# Substitutions in a nanobody against a TusA family sulfurtransferase

The target is a TusA family sulfurtransferase from Gammaproteobacteria.

Target sequence: MSAPIREFDVSGVAAPFYVLRAKQVLDQMAVGQILALTTDAPHAPREIRSLVEHLGHQLVSGEATGGSHRFMIRRL

Starting nanobody, numbered sequentially along the chain: QVQLVESGGGLVQPGGSLRLSCAASGFTVSGSLLGWFRQDPGKEREFVAALLWFVGVTAYADSVKGRFTISRDNAKNTLYLQMNNPKPEDTAVYYCARLTRYDSDGFDESYFYWGQGTQVTVSS

Predicted complex (target, then binder):
Amino acid sequence: MSAPIREFDVSGVAAPFYVLRAKQVLDQMAVGQILALTTDAPHAPREIRSLVEHLGHQLVSGEATGGSHRFMIRRL
Amino acid sequence: QVQLVESGGGLVQPGGSLRLSCAASGFTVSGSLLGWFRQDPGKEREFVAALLWFVGVTAYADSVKGRFTISRDNAKNTLYLQMNNPKPEDTAVYYCARLTRYDSDGFDESYFYWGQGTQVTVSS
Repeated sequence: MSAPIREFDVSGVAAPFYVLRAKQVLDQMAVGQILALTTDAPHAPREIRSLVEHLGHQLVSGEATGGSHRFMIRRL
Repeated sequence: QVQLVESGGGLVQPGGSLRLSCAASGFTVSGSLLGWFRQDPGKEREFVAALLWFVGVTAYADSVKGRFTISRDNAKNTLYLQMNNPKPEDTAVYYCARLTRYDSDGFDESYFYWGQGTQVTVSS
């Protein structure tokens, strides 16, 4: 067990701005830490996958519940 | 060393069209959120449009939706604003910006990088 989970809820922030906020948090995190990101952006699965791939991090999981998306992203 | 150089401003008639360009250098454009703001004399800068480069996702101010289109040219590291059907109220200095910070209260423009601006005048 190497890293605590950082919770971050960006619900109510529209694309592309919520993606920039997620990037800002990931840039400040230590290697190995996990971001638990919550958003209500309708196209979040594609947009967050693109962010994670662009930055070189790891998308650990993603789920959708009632118009909300929650992603677990490991800072690499 | 960040440089944003706007061009393409000028006089346009209502109902016409004009395309603004912003040549970007000195930073990794593909990882950036770039956009356009505009400013009337004596007022704060107003958001017009933004584009997140690597995804191609855009946002527009309500006042320009359906009339303006933001786009990019990867080969030239150039951002565009296509202004169709401009109105007299679109008259302003247009600034290209690198939007580096979006906080819980919205834009934090103190962190942005700005071009020098290009004047657009929509005559009657």

Nothing here has been measured: the structures and the effects on binding are all computed predictions.

## The CDR1 and CDR2 surface

The first variant is Ala59Leu, in CDR2, where the alanine rests against target Phe17. It is predicted to bind more weakly than the starting design, which remains the running best. The complex cannot be placed with confidence, perhaps because leucine crowds a spot that a methyl group already fills.

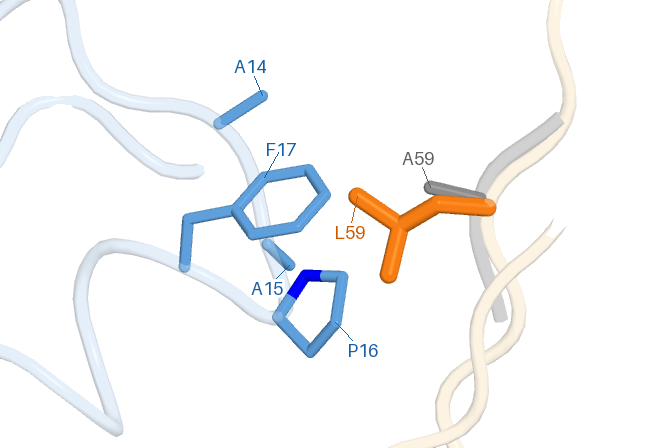
Ala59Leu laid onto the earlier pose near target Pro16 and Phe17, with the old side chain gray, the new one orange and target residues blue. The close-ups each come from a single predicted structure, whose polar contacts are dashed; a bond that most other predictions lack is treated as absent in the text.

Ser30Lys changes a CDR1 serine that only grazes target His54. The substitution is predicted to be tolerated, with no real gain, and is not kept. Lysine makes the same glancing contact, suggesting that this position lies at the rim.

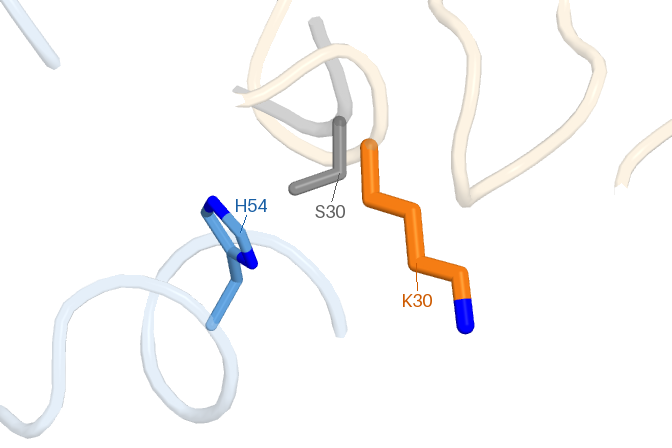
Ser30Lys beside target His54.

Leu52Val shortens a CDR2 side chain that lies against target Pro16 and Val19. The modelled interface deteriorates, and leucine stays. No reliable pose emerges, but valine plausibly lacks the reach to cover this nonpolar patch.

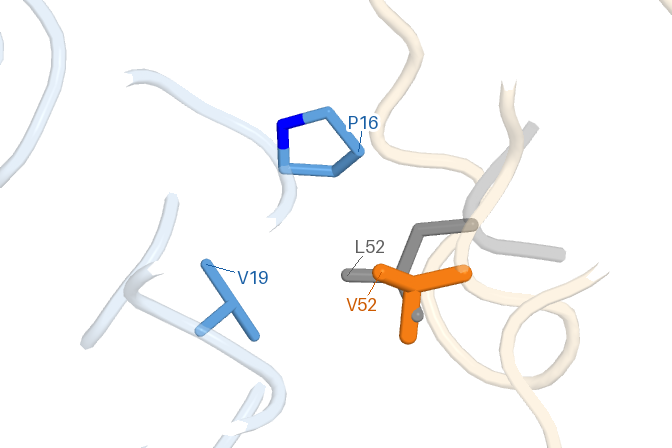
Leu52Val with target Pro16 and Val19.

The next variant combines Leu33Phe, Val57Thr and Leu99Tyr. In CDR1, Leu33 meets target Pro16, Phe17 and Leu20; in CDR2, Val57 meets target Ala15, Pro16 and Glu47; in CDR3, Leu99 brushes target Leu20. The combination comes out behind in the prediction and is dropped. Its placement is uncertain, and either the added rings or the hydroxyl at a nonpolar contact could be responsible.

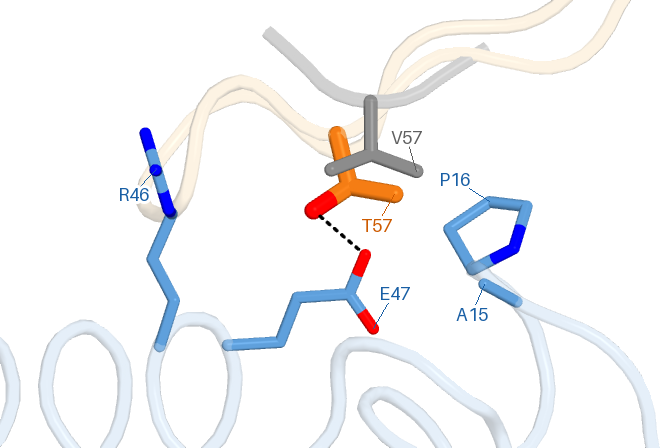
Val57Thr near target Ala15, Pro16, Arg46 and Glu47.

## Contacts along the target's helices

Thr28Asp, Phe54Ile and Tyr102Ser come together. Thr28, in CDR1, has no lasting contact, while Phe54, in CDR2, lies on target Ser50, Leu51 and His54. Tyr102, in CDR3, covers target Val13, Phe17 and Arg21, with backbone hydrogen bonds to Arg21 and Gln24. This variant is predicted to bind more tightly and becomes the running best.

Asp28 stays clear of the target. Ile54 packs against target His54 and makes a backbone hydrogen bond to it, and Ser102 keeps the Arg21 contact and the Gln24 bond. Binder Val55 gains target Leu51 and His54, Leu52 trades target Pro16 for Leu20, and binder Phe47 and Ala50 leave target Phe17. Shedding the rings may let the nanobody settle differently, though no single substitution can be credited.

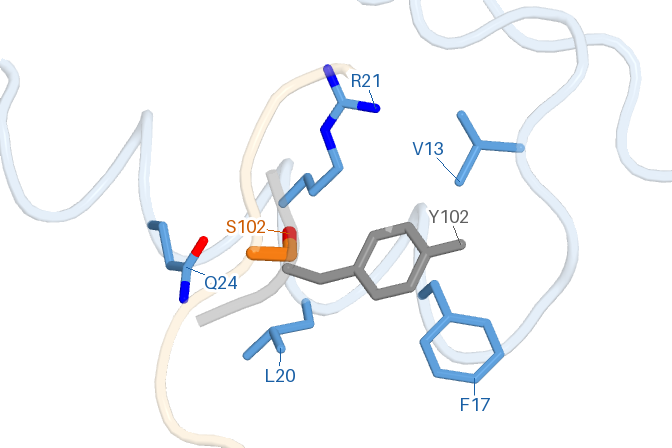
Tyr102Ser with target Val13, Phe17, Leu20, Arg21 and Gln24.

Gly31Lys, Ala50Arg and Thr58Lys all add positive charge. Gly31, in CDR1, skims target Leu20 and Lys23, and the two CDR2 residues skim target Pro16. The set is predicted to be severely damaging and is discarded. There is no dependable pose, but long, charged side chains would be costly to bury beside a proline, and Lys31 could repel target Lys23.

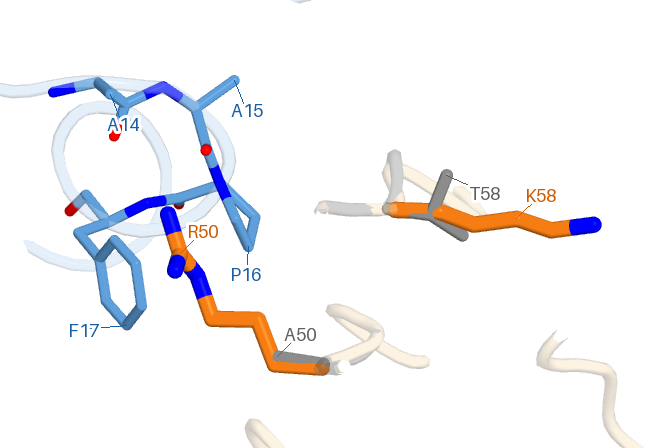
Ala50Arg and Thr58Lys laid onto the earlier pose near target Ala15, Pro16 and Phe17.

Gly31Phe, Leu52Met and Leu99Ile are all nonpolar replacements. Besides the light contacts of Gly31, they affect Leu52, on target Val19 and Leu20, and Leu99, now packed against that same Leu20. Predicted binding is about unchanged, and so the running best stands. Phe31 reaches target Lys23, His54 and Leu55, and framework Phe47 regains target Phe17. However, Met52 holds only Val19, Ile99 makes just faint contacts, and binder Val55 loses target His54, so gains and losses may cancel.

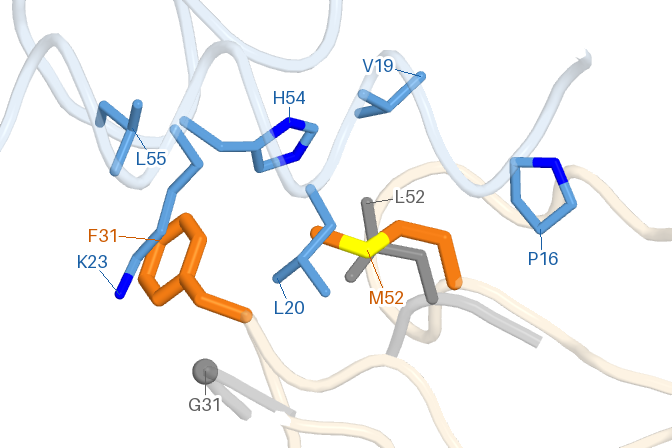
Leu52Met and Gly31Phe among target Val19, Leu20, Lys23, His54 and Leu55.

Ile54Ala trims the binder residue that packs against and hydrogen-bonds to target His54. It is predicted to bind worse, so isoleucine is retained. Alanine hardly reaches the histidine, and binder Leu99 also slips off target Leu20. A methyl group seems too small to support this edge of the interface.

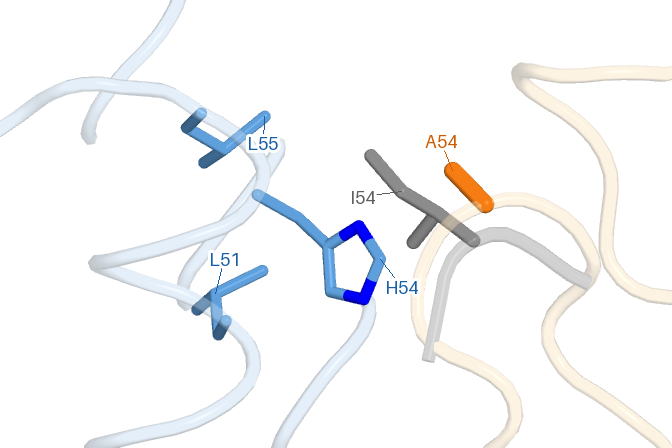
Ile54Ala facing target Leu51, His54 and Leu55.

## Around target Pro16, Phe17 and Leu20

Leu33Met replaces the CDR1 leucine that sits on target Pro16, Phe17 and Leu20. Methionine comes out behind in the prediction and is not adopted. It touches the same residues, so the contacts do not explain the loss; an unbranched, flexible chain may simply fit less snugly.

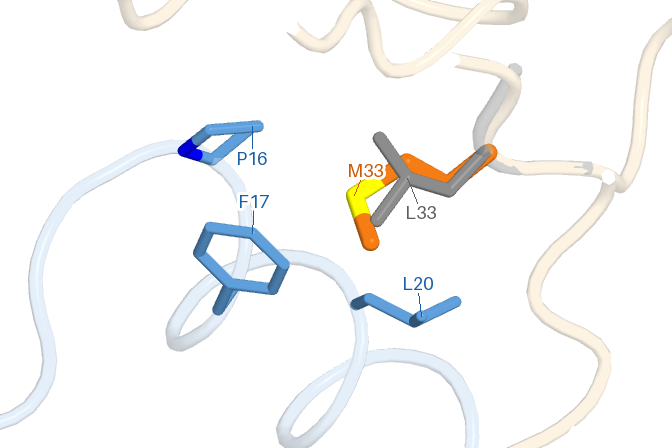
Leu33Met against target Pro16, Phe17 and Leu20.

Next come Val57His, Ala59Met and Arg101Val. Val57 contacts target Pro16 and Glu47, Ala59 now just brushes target Ala15 and Pro16, and Arg101, in CDR3, has no persistent partner. The modelled interface deteriorates sharply, and the variant is set aside.

Yet His57 adds target Ala15 and a hydrogen bond to Glu47, Met59 packs against Pro16, and Val101 reaches Phe17. Binder Leu52 and Ile54 gain contacts too, while Val55 loses target His54 and Leu99 loses target Leu20. These shifts hardly account for so large a drop, and they show that added contacts need not mean a better fit.

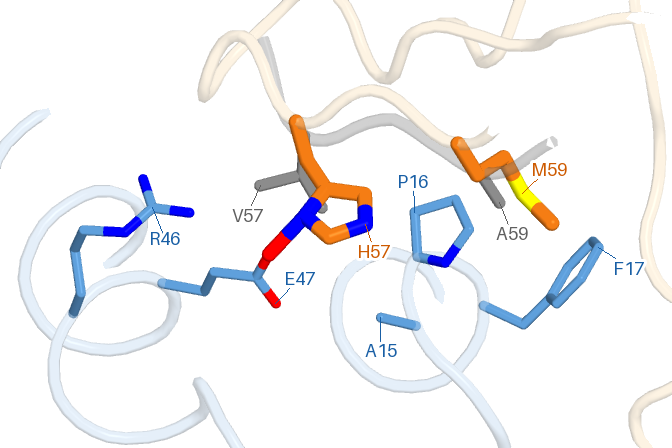
Val57His and Ala59Met near target Ala15, Pro16, Phe17 and Glu47.

Leu33Ile moves the branch point of the side chain lying on target Pro16, Phe17 and Leu20. The substitution is predicted to be advantageous, giving a new running best. Isoleucine keeps those partners, while binder Ile54 gains target Lys23, Val57 gains target Val19, and Leu99 loses target Leu20. Branching next to the backbone may hold the same nonpolar bulk in a shape that seats the neighboring loop better.

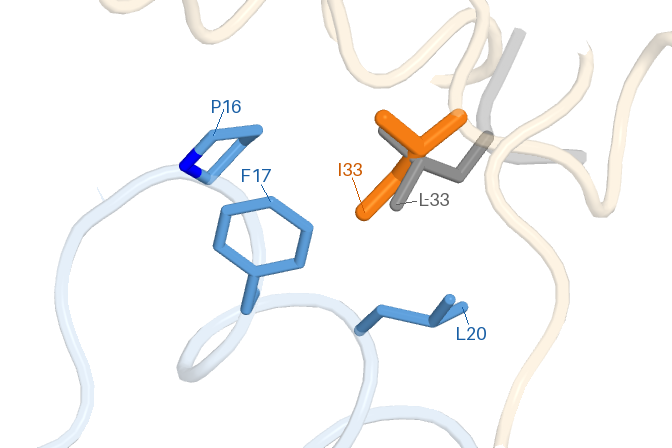
Leu33Ile against target Pro16, Phe17 and Leu20.

Ser30Asp is then combined with two reversions, Ile33Leu and Ile54Phe. Ser30 has no regular contact, Ile33 covers target Pro16, Phe17 and Leu20, and Ile54 lies on target Lys23 and His54. The variant is predicted to bind much more weakly and is not kept.

Asp30 finds no partner, Leu33 misses target Leu20, and Phe54 spreads over target Lys23, Leu51, His54 and Leu55. Binder Ala50 leaves target Pro16 as Ser104 gains target Phe17. The ring may be levering the nanobody out of its closer fit, although the substitutions are not separated here.

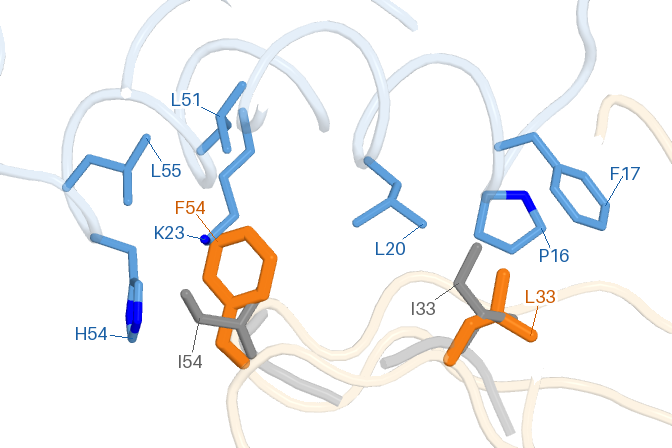
Ile54Phe and Ile33Leu with target Pro16, Phe17, Leu20, Lys23 and His54.

Ser30Asp alone changes only that unengaged serine. It makes no appreciable difference in the prediction, and the running best keeps Ser30. The aspartate just grazes target Lys23. This points to the reversions as the likely source of the preceding loss.

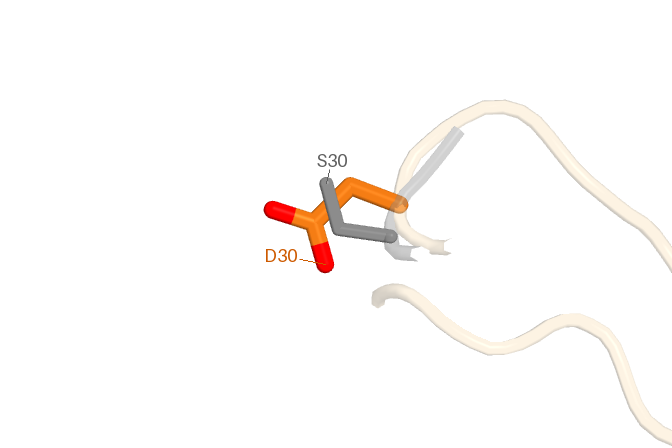
Ser30Asp, with no target residue close enough to be drawn.

Ile33Trp, Arg101Ser and Phe107Ser alter the residue on target Pro16, Phe17 and Leu20, an arginine without a steady partner, and a CDR3 ring that rests on target Phe17. Together they are predicted to be very damaging, and none is carried forward. With no trustworthy pose, the cause is open: tryptophan may overfill its site, and serine cannot replace aromatic packing.

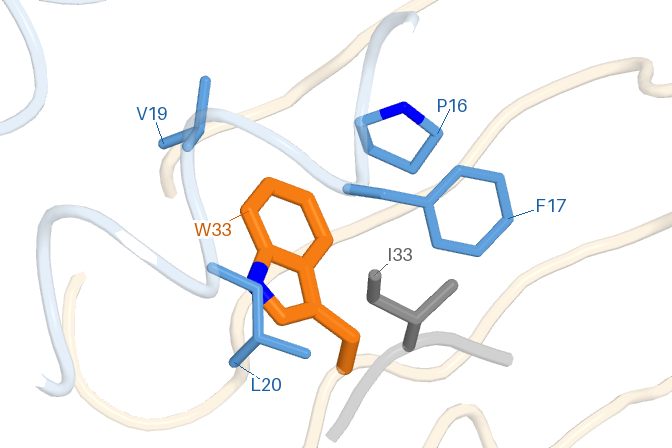
Ile33Trp near target Pro16, Phe17, Val19 and Leu20.

## The edge at target His54 and the central patch

Val55Tyr, Ala59Trp and Phe107Ala form the next variant. Val55 touches target His54, Ala59 skims target Ala15 and Pro16, and Phe107 leans on target Phe17. It falls far behind in the prediction and is dropped. The docking is again uncertain. Crowding by the new CDR2 rings and loss of the CDR3 ring are both plausible causes.

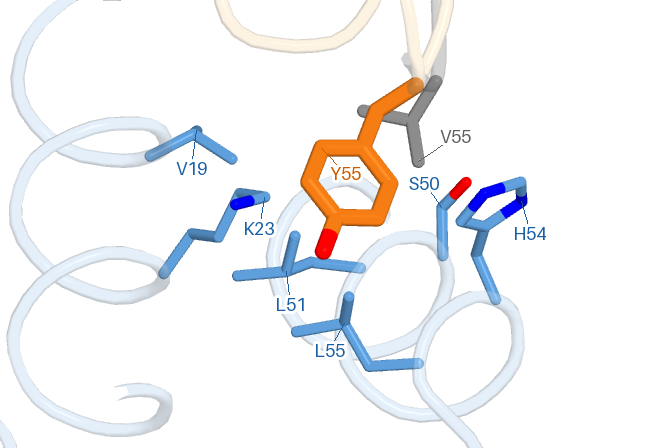
Val55Tyr laid onto the earlier pose near target Ser50, Leu51, His54 and Leu55.

Val55Asn puts a polar amide in place of the valine on target His54. This is predicted to bind worse, and valine stays. Asparagine contacts target Ser50 and His54, but binder Ile54 loses that histidine and Val57 loses target Val19. The amide shows no hydrogen bond to the target that would repay its burial, and it may also unsettle the loop.

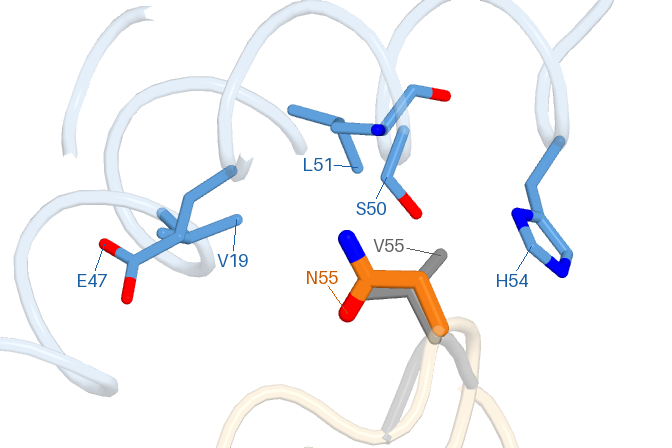
Val55Asn with target Glu47, Ser50, Leu51 and His54.

Ile33Thr keeps the branching of the residue on target Pro16, Phe17 and Leu20 but makes it smaller and polar. The modelled interface deteriorates severely, so Ile33 remains. No convincing pose is found. Branching alone is evidently insufficient, and this patch probably needs isoleucine's full hydrocarbon bulk.

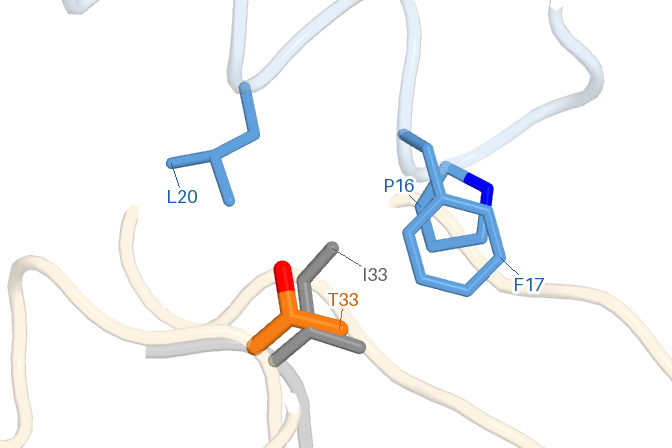
Ile33Thr near target Pro16, Phe17 and Leu20.

## CDR3 at the rim

Ser30Asp returns with Gly106Ser and Tyr111Asp, both in CDR3. None of the original residues holds a steady contact with the target. The variant is predicted to bind better and becomes the running best.

Asp30 grazes target Lys23, Ser106 grazes target Phe17, and Asp111 stays out of contact. The larger changes are nearby: binder Ser102 shows its backbone hydrogen bond to target Gln24 again, Ser104 packs against target Phe17 and Asp105 against target Val13, while Ala50 leaves target Pro16. Since Ser30Asp alone was neutral, a reshaped CDR3 is a reasonable explanation, though its two substitutions cannot be told apart.

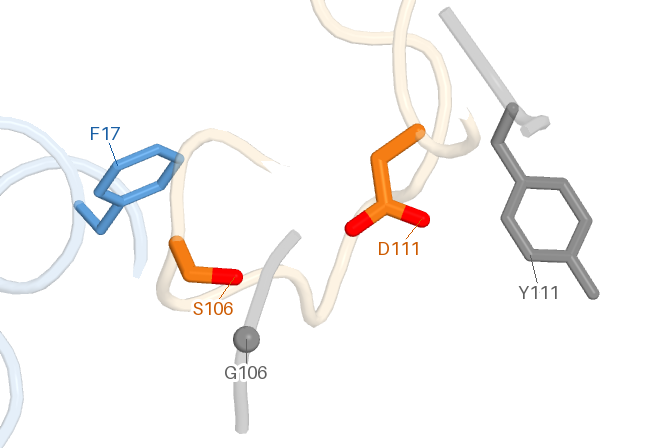
Gly106Ser and Tyr111Asp with target Phe17, the old binder laid onto the new pose.

Ser106Asn enlarges the serine that brushes target Phe17. It is predicted to be tolerated without benefit, and serine is retained. Asparagine makes the same light contact. Binder Asp103 gains a backbone hydrogen bond to target Arg21 as Ser102 loses its bond to target Gln24, apparently an even exchange.

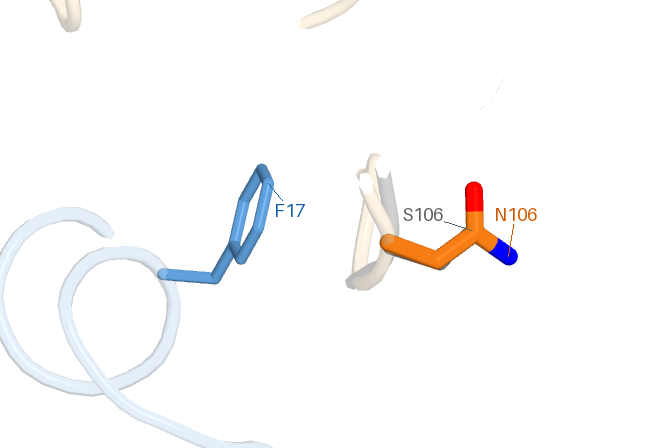
Ser106Asn beside target Phe17.

## The interface as a whole

The best design overall carries Thr28Asp, Ser30Asp, Leu33Ile, Phe54Ile, Tyr102Ser, Gly106Ser and Tyr111Asp. It is predicted to bind far better than the starting nanobody, with a confidently modelled interface.

Final sequence: QVQLVESGGGLVQPGGSLRLSCAASGFDVDGSILGWFRQDPGKEREFVAALLWIVGVTAYADSVKGRFTISRDNAKNTLYLQMNNPKPEDTAVYYCARLTRSDSDSFDESDFYWGQGTQVTVSS

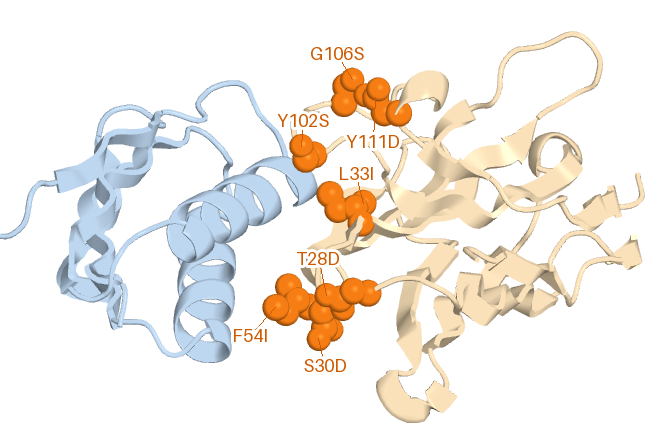
The final complex, with the target pale blue, the binder pale orange and the side chains that differ from the start as orange spheres.

The predictions favor close-fitting, medium-sized nonpolar side chains over target Pro16, Phe17, Val19 and Leu20. Binder position 33 is the clearest case: isoleucine is preferred to leucine, while methionine and especially threonine fare worse. Leu52 covers target Val19 and Leu20, and valine appears too short there. Val57 spans target Pro16, Val19 and Glu47. At target His54, the favored binder residues are Ile54 and Val55, with alanine at 54 and asparagine at 55 each predicted to weaken binding.

In CDR3, the modelled interface places Leu99, Ser104 and Phe107 on target Phe17, Asp105 on target Val13, and Ser102 in a backbone hydrogen bond with target Gln24. Binder positions 30 and 106 accept the polar alternatives tried. The predictions argue against enlarging Ala59 and, less certainly because these changes came only in combinations, against rings at binder positions 33 and 55, long positive side chains beside target Pro16, and removal of Phe107.